The target was a bacterial CBS domain-containing protein.

Target sequence: MRERRDSPMLVRKYMTQNVVYANLLDGLHQTLVRMRERDIRHMPVLGNDGKLVGIISERDLRRPDFVDPDTNHARPFILDNHTTVEEAMTVTPSTISPDDQIVSALDLFITNHYGALPVVEGGEVVGILSTIDMLRAFRDSGAA

Starting minibinder sequence: EEEEEEALVSLVRRQLRFFVYVLGEYEEDFDEFFGGGGDFDDDDDDDYDRELIREVGDLFRAHLPRLSRPDREELLRFAREVRAR

A model of the two together, with the target as the first chain:
């Protein structure tokens, strides 16, 4: 393993800056379609005031455990537009700064059980950092 | 010099734990990393993520011997927890 000497690997270098947002009141099916059309698996969610309120993932839209075991019929509606992003999203997600080093994000993904972290600077979302972005950073650095 | 080696081992442990966490979303790559002999003949070369996972997995597999026996056992226990999700 070749060790890097003084090259900080900042979140801003590896984050995706062109953030695609999900809308609170959009249906789950249209949201999944948008994810697939854009080839993305995570979308931050902004409230009506423009502030970050949640994050929704493709996995949230496909989880079999949304099926209600008592009725055996309750969950087909999860893949339509009657259930909204607000109802399915992860509320109050943890965030990271673009000036943080990549290594500081390692435990945040595990602790929060997310595939992506919104990147916030000055109260505004400026990017999104995914587990795949983290792997790109490891490949570029040769991992450790 | 001893301090640098301990910091490196600590970083390797954290990176491997994170990589195992990522593998939870990629079942066939999970099995391949731990010696399960995964089959990727349904090879979608447009799946950049899976190629990246394999490349990074090869890098991390070379670092597994650096972990102490307790750290390797902890990593395996964590891998089972991730798989069970």
């Amino acid at each position: 393993m070749r060790e890097r000497r003084d090259s900080p690997m900042l979140v801003r270098k590896y984050m995706t800056q062109n953030v695609v947002y999900a809308n609170l009141l959009d249906g789950l099916h249209q949201t999944l379609v948008r994810m697939r059309e854009r080839d993305i698996r995570h979308m931050p969610v902004l409230g009506n005031d423009g502030k970050l309120v949640g994050i929704i993932s493709e996995r949230d839209l496909r989880r079999p455990d949304f099926v209600d075991p008592d009725t055996n019929h309750a969950r087909p509606f999860i893949l339509d537009n009657h259930t909204t992003v607000e109802e399915a999203m992860t509320v109050t997600p943890s965030t990271i700064s673009p000036d943080d080093q990549i290594v500081s994000a390692l435990d945040l993904f595990i602790t929060n059980h997310y595939g992506a972290l919104p990147v916030v600077e000055g109260g505004e979302v400026v990017g999104i950092l995914s587990t795949i972005d983290m792997l790109r950073a490891f490949r570029d650095s040769g991992a450790a | 010099e001893e301090e640098e080696e301990e910091a490196l081992v600590s970083l390797v442990r954290r990176q491997l734990r994170f990589f195992v966490y990522v593998l939870g979303e990629y079942e066939e790559d999970f099995d391949e990393f731990f010696g399960g002999g995964g089959d990727f003949d349904d090879d979608d070369d447009d799946d950049y993520d899976r190629e990246l996972i394999r490349e990074v997995g090869d890098l991390f597999r070379a670092h597994l011997p650096r972990l102490s026996r307790p750290d390797r056992e902890e990593l395996l226990r964590f891998a089972r927890e991730v798989r069970a999700r």

All structures and binding effects described here were computed from a model of the interface, not measured.

## Step 1: Q15 and F18

The binder's first helix received Q15->S and F18->L. Q15 had touched target F138, while F18 had rested among target L106, F109, T131, M134 and F138. The variant was predicted to bind worse, so the starting design stayed.

Both new residues kept those partners, but binder Y21 lost its contacts with target F109 and gained others nearby. The smaller side chains may have filled this largely hydrophobic surface less snugly, though their effects could not be separated.

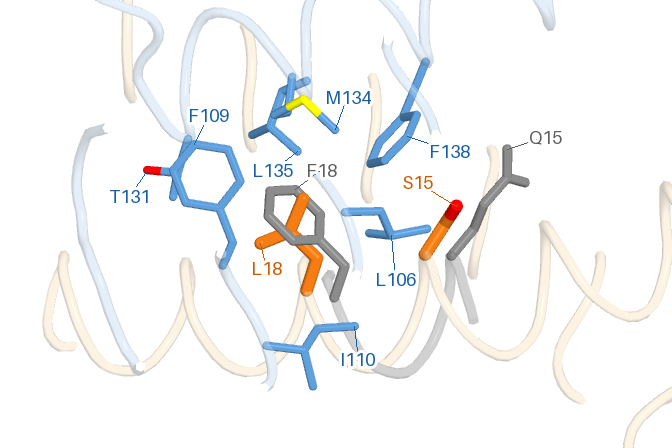
F18->L and Q15->S near target L106, F109, M134 and F138, with old side chains in gray, new ones in orange and target residues in blue. These views use one predicted model apiece and draw its polar contacts as dashes; the text follows the consensus of the predictions, so the two can differ.

## Step 2: R14, F19 and L59

This step combined R14->Q, F19->Y and L59->H. Binder R14 had formed a salt bridge with target D107, hydrogen-bonded to the V103 backbone and touched L106. Binder F19 had contacted target L135, and L59, in the third helix, had met target G142 and A143. Together the mutations were expected to enhance affinity, and this became the best design so far.

Q14 kept only target L106, Y19 stayed on L135, and H59 just grazed G142. However, binder F18 now also reached target I110 and L135, and binder V22 reached L135. Closer hydrophobic packing may have outweighed the lost salt bridge, but no single mutation could be credited.

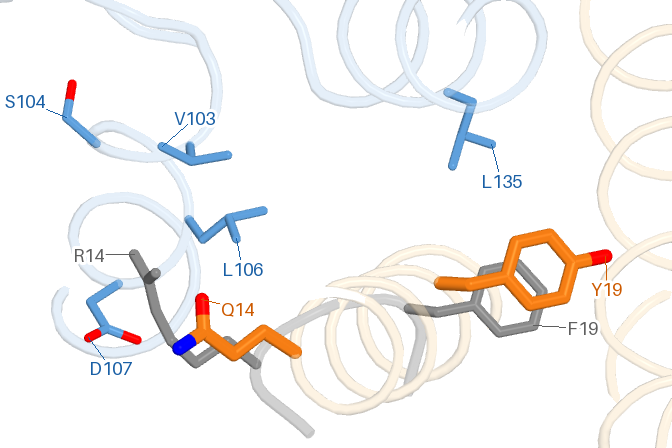
R14->Q and F19->Y with target V103, L106, D107 and L135.

## Step 3: R17 and E27

Next came R17->Y and E27->D. Binder R17 had lain against target I110, whereas E27, in the second helix, had no lasting target contact. The pair was predicted to weaken binding and was dropped.

Y17 hardly reached I110, and D27 made no stable contact. Arginine's flexible hydrocarbon stem may have suited the isoleucine better than a rigid ring did.

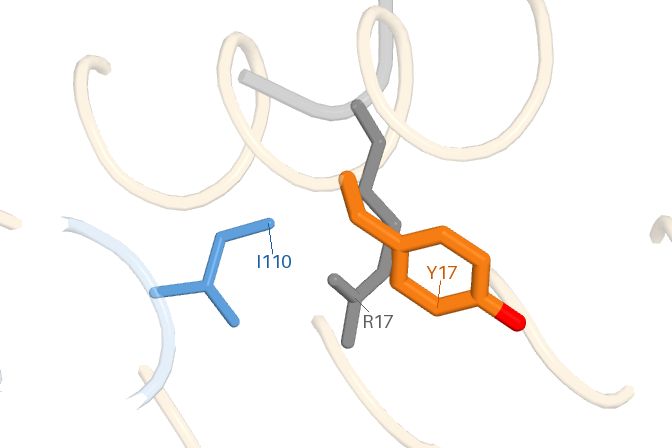
R17->Y beside target I110.

## Step 4: F18 and Y21

The mutations were F18->I and Y21->K. Binder F18 had spanned the hydrophobic patch from target L106 to F138. Binder Y21 had hydrogen-bonded to the backbones of target F109 and Y114 and packed against F109, I110 and H113. Predicted affinity was essentially unchanged, and the step 2 design stayed.

I18 retained only target F109, M134 and F138, while K21 touched F109 and bonded to the N112 backbone. Binder E25 traded its salt bridge to target R59 for hydrogen bonds to R41 and T131. These new interactions may have offset the lost packing, so neither ring appeared indispensable.

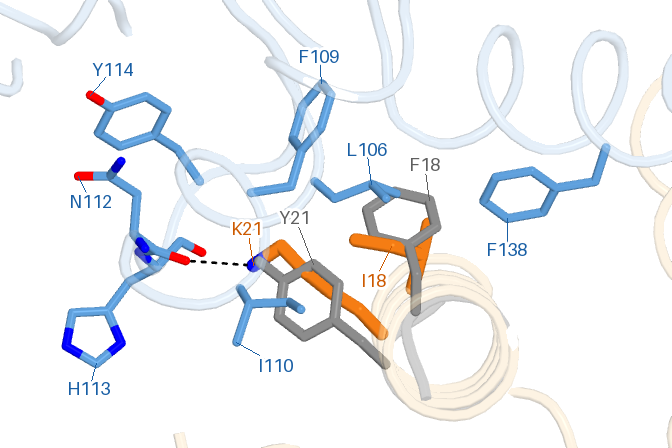
F18->I and Y21->K near target F109, I110, N112 and F138.

## Step 5: V22 and F60

Tyrosine entered twice, through V22->Y and F60->Y. Binder V22 had sat against target T131 and L135, and F60, in the third helix, against target F138. This design was predicted to bind far worse and was discarded.

Y22 added target I132 to its neighbors, while Y60 nearly lost F138. A large ring may have crowded valine's space, or the hydroxyl at position 60 may have suited its nonpolar surroundings poorly.

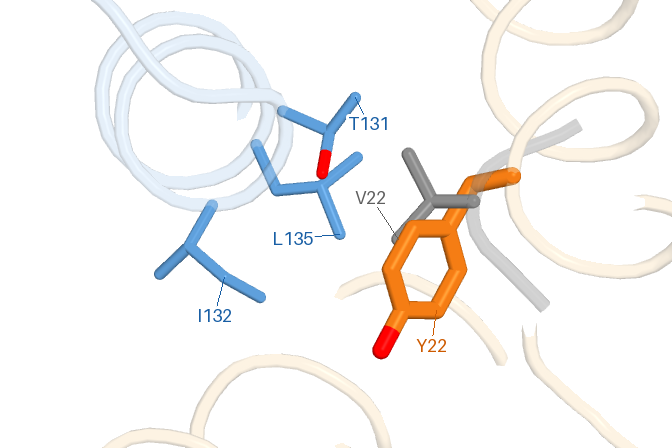
V22->Y with target T131, I132 and L135.

## Step 6: E4 and F18

E4->P and F18->M both altered the first helix. Binder E4 had formed a salt bridge with target R5, and F18 had covered the hydrophobic patch. A large reduction in affinity was expected, and neither mutation was kept.

P4 had no persistent target contact, and M18 missed target I110 and L135. Proline cannot supply a negative charge or a helical backbone hydrogen bond, and flexible methionine may have held the patch less firmly. Either could have contributed.

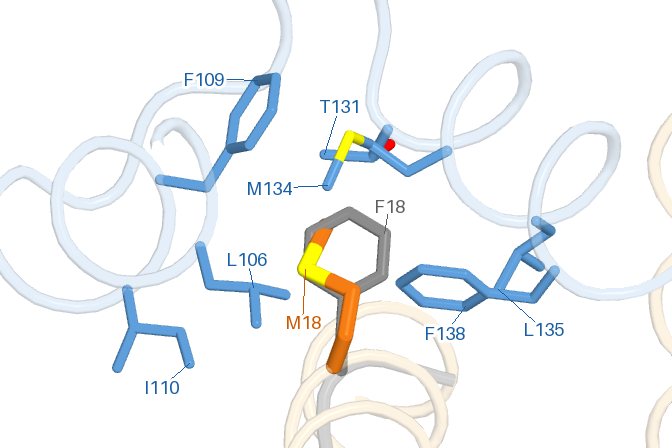
F18->M among target L106, F109, I110, M134, L135 and F138.

## Step 7: Y21 and I53

This step paired Y21->I with I53->M. Binder Y21 had bonded to the target backbone at F109 and Y114, and I53, in the third helix, had touched target I132. The variant was predicted to bind about as well as the best design so far, which remained in place.

I21 packed against target I110 and H113 without those hydrogen bonds, and M53 moved to target L135. Binder Q14 gained a hydrogen bond to target D107. As in step 4, other contacts seemed able to compensate for the tyrosine.

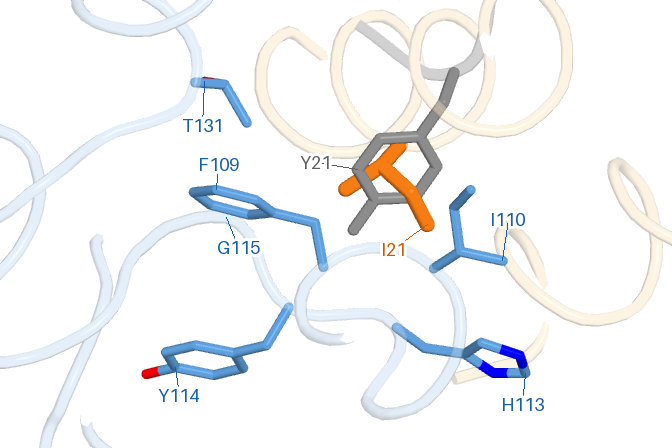
Y21->I near target F109, I110, H113 and Y114.

## Step 8: R17, G24 and E81

R17->Y returned alongside G24->K and E81->R. Of the original binder residues, only R17 had a steady target partner, I110. The combination was predicted to weaken binding sharply and was set aside.

Y17 only brushed target I110, K24 came just within reach of target R59, and R81 found no partner. Binder Y19 and Y21 lost target L135 and F109, respectively. Added positive charge near a target arginine may have unsettled the first helix.

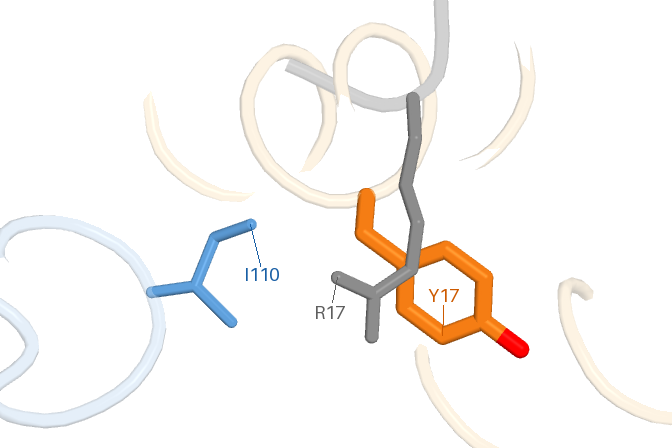
R17->Y next to target I110.

## Step 9: L11 and R17

The first helix took L11->F and R17->Q. Binder L11 had packed against target V103, and R17 against target I110. These mutations were expected to reduce affinity and were not retained.

Neither new side chain held a target contact. Phenylalanine may have fitted poorly beside V103, and glutamine may have been too short to reach I110.

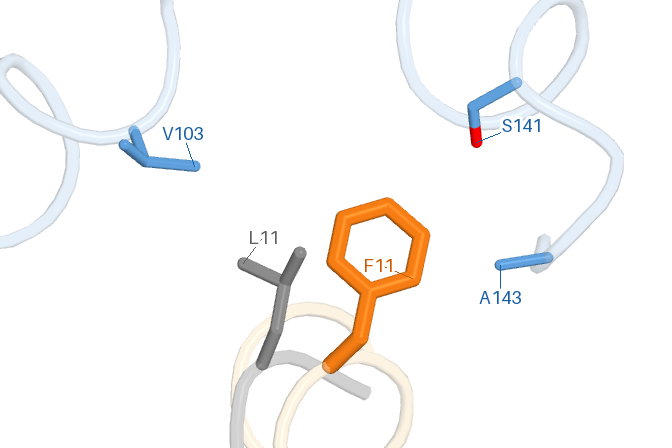
L11->F with target V103, S141 and A143.

## Step 10: D47 and F78

D47->N changed a binder loop, and F78->L changed the fourth helix. D47 had made a salt bridge with target R41, and F78 had touched target I110. Binding was predicted to be much weaker, so the step 2 design stayed.

Both contacts disappeared. Asparagine resembles aspartate in shape but lacks the charge that attracts arginine, and leucine probably lacked the ring's reach. The step did not show which loss mattered more.

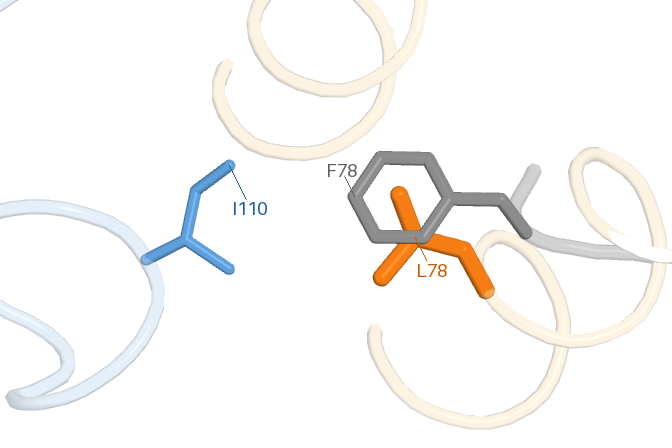
F78->L beside target I110.

## Step 11: F18 and Y21

These positions were revisited with F18->Y and Y21->S. Binder F18 had occupied the hydrophobic patch, with Y21 beside it on target F109, I110 and H113. The design was predicted to bind much worse and was dropped.

The model could not place the binder reliably, so new contacts could not be read. Burying a hydroxyl at position 18 might have been costly, and serine lacked the nonpolar surface of the lysine and isoleucine tolerated earlier at position 21.

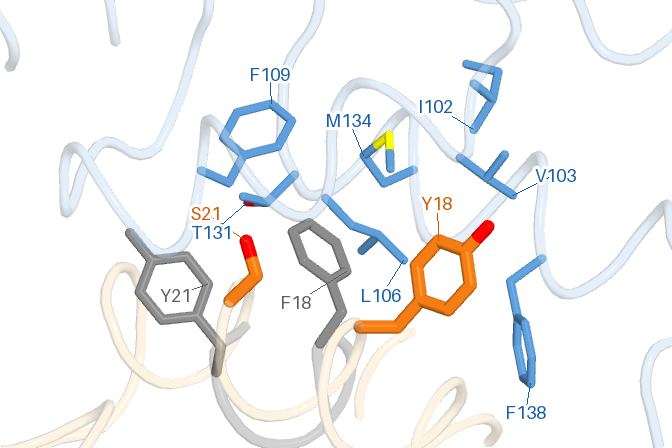
F18->Y and Y21->S near target L106, F109, M134 and F138, in an uncertain placement.

## Step 12: F60 and F78

F60->Q was combined with F78->L. These binder rings had contacted target F138 and I110, respectively. Replacing them was expected to reduce affinity, and the variant was discarded.

Q60 scarcely touched F138, and L78 again missed I110. Binder F18 also lost target I110 and L135, and Y19 lost L135. The outer rings may have helped seat the first helix on the patch.

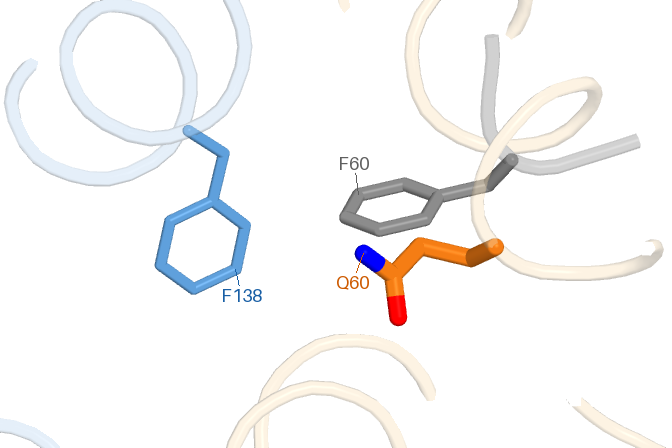
F60->Q beside target F138.

## Step 13: Y26, H59 and R85

The mutations were Y26->N, H59->V and R85->L. Binder Y26, in a loop, had hydrogen-bonded to target R41, and H59 had grazed target G142. The binder's terminal R85 had packed against and hydrogen-bonded to target H113. The trio was predicted to weaken binding greatly and was not kept.

No trustworthy arrangement of the complex emerged. Losing peripheral hydrogen bonds was a possible cause, but there were no reliable contacts to check this against.

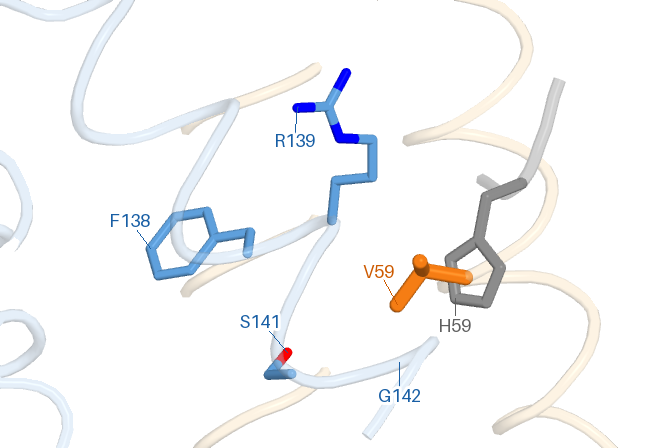
H59->V near target F138, R139, S141 and G142, in an uncertain placement.

## Step 14: Q15 and V56

Q15->M in the first helix accompanied V56->L in the third. Binder Q15 had touched target F138, and V56 had touched target L135. The result was predicted to bind better and became the best design so far.

M15 kept F138 and added target A143, while L56 kept L135 and added target R139, although binder F60 lost F138. A less polar side chain at 15 and a longer one at 56 probably covered this end of the target more fully. Their separate contributions remained unknown.

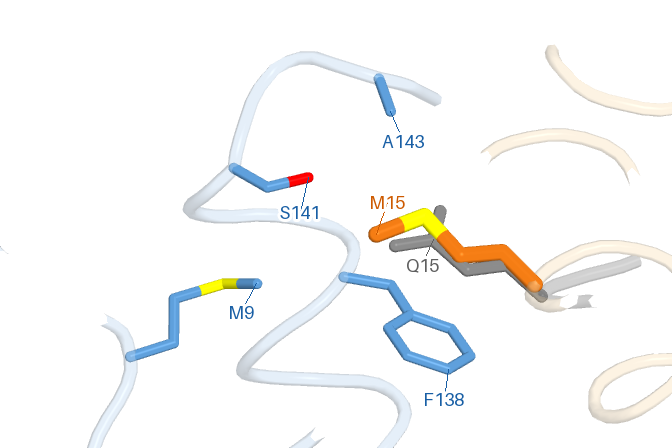
Q15->M with target M9, F138, S141 and A143.

## Step 15: R17, G24 and D31

The updated design received R17->Y, G24->K and D31->E. Binder R17 now only skimmed target I110, and G24 and D31 had no stable target partners. Affinity was expected to fall, so the step 14 design stayed.

Y17 and E31 made no lasting contact, while K24 sat close to target R59. Repulsion between these positive side chains was a plausible cause, although R17->Y had also accompanied a predicted loss without K24.

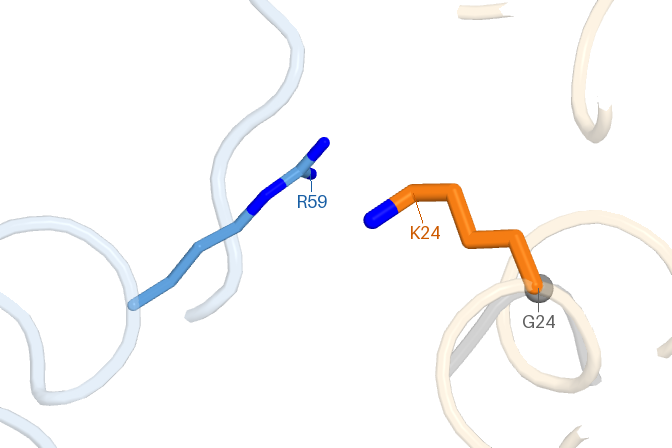
G24->K near target R59.

## Step 16: F18, V22 and G24

This step joined F18->M, V22->A and G24->K. Binder F18 had covered the patch, V22 had contacted target T131 and L135, and G24 had no steady partner. The variant was predicted to bind far worse and was dropped.

M18 lost target I110, L135 and F138, and A22 barely reached valine's former partners. K24 pressed against target R59, whose salt bridge with binder E25 disappeared. Thinner packing and charge repulsion probably added together.

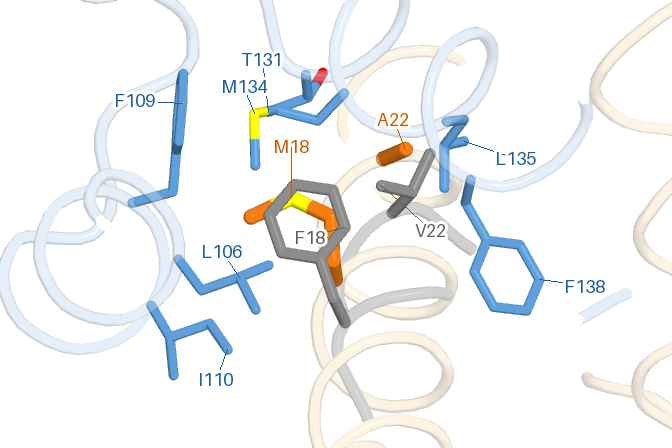
F18->M and V22->A with target I110, T131, L135 and F138.

## Step 17: R17 and F18

R17->Y was paired with F18->M. Binder R17 had lightly touched target I110, next to the patch held by F18. The pair was expected to reduce affinity greatly and was not adopted.

The binder shifted on the target. Y17 had no steady contact, M18 kept only target F109, T131 and M134, and binder Y21 lost F109. Methionine again seemed a poor anchor, though it was never tested alone.

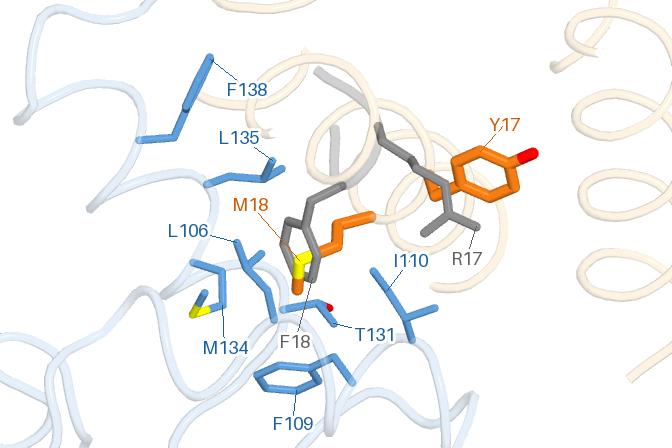
F18->M and R17->Y near target F109, I110, T131 and M134.

## The resulting design

The best design overall came from step 14 and carried R14->Q, Q15->M, F19->Y, V56->L and L59->H. It was predicted to bind better than the starting design, with a confidently modelled interface.

Final sequence: EEEEEEALVSLVRQMLRFYVYVLGEYEEDFDEFFGGGGDFDDDDDDDYDRELIRELGDHFRAHLPRLSRPDREELLRFAREVRAR

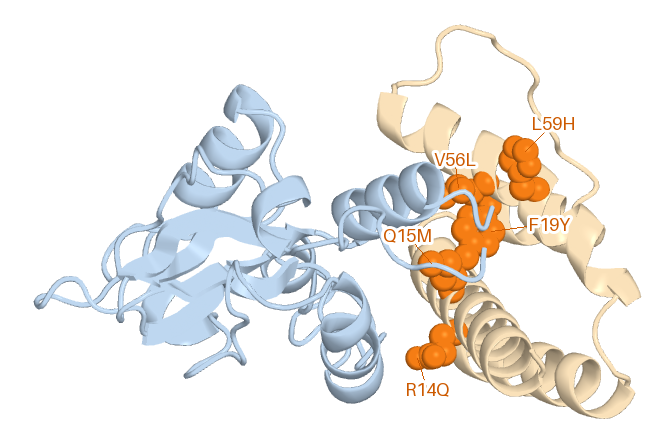
The final complex, with the target in pale blue, the binder in pale orange and side chains that differ from the start as orange spheres.

The predictions favored a binder that covered the target patch of L106, F109, I110, T131, M134, L135 and F138. Phenylalanine at binder position 18 covered it most broadly. Isoleucine was tolerated alongside K21, whereas variants containing leucine, methionine or tyrosine there were predicted to bind worse.

Around this anchor, the model favored nonpolar contacts from binder M15, Y19, V22, L52 and L56, with phenylalanines retained at 60 and 78. Position 21 accepted tyrosine, lysine or isoleucine in the combinations tried, each offering nonpolar surface to the target.

At the rim, the favored design placed acidic binder E25 and D49 against target R59 and R41, and kept binder R17, Y26, D47 and R85. Because mutations always came in groups, the warnings remained inferences. The predictions argued against lysine at binder position 24 near target R59, tyrosine or glutamine at 17, proline at 4, phenylalanine at 11, and a much larger or smaller side chain at 22.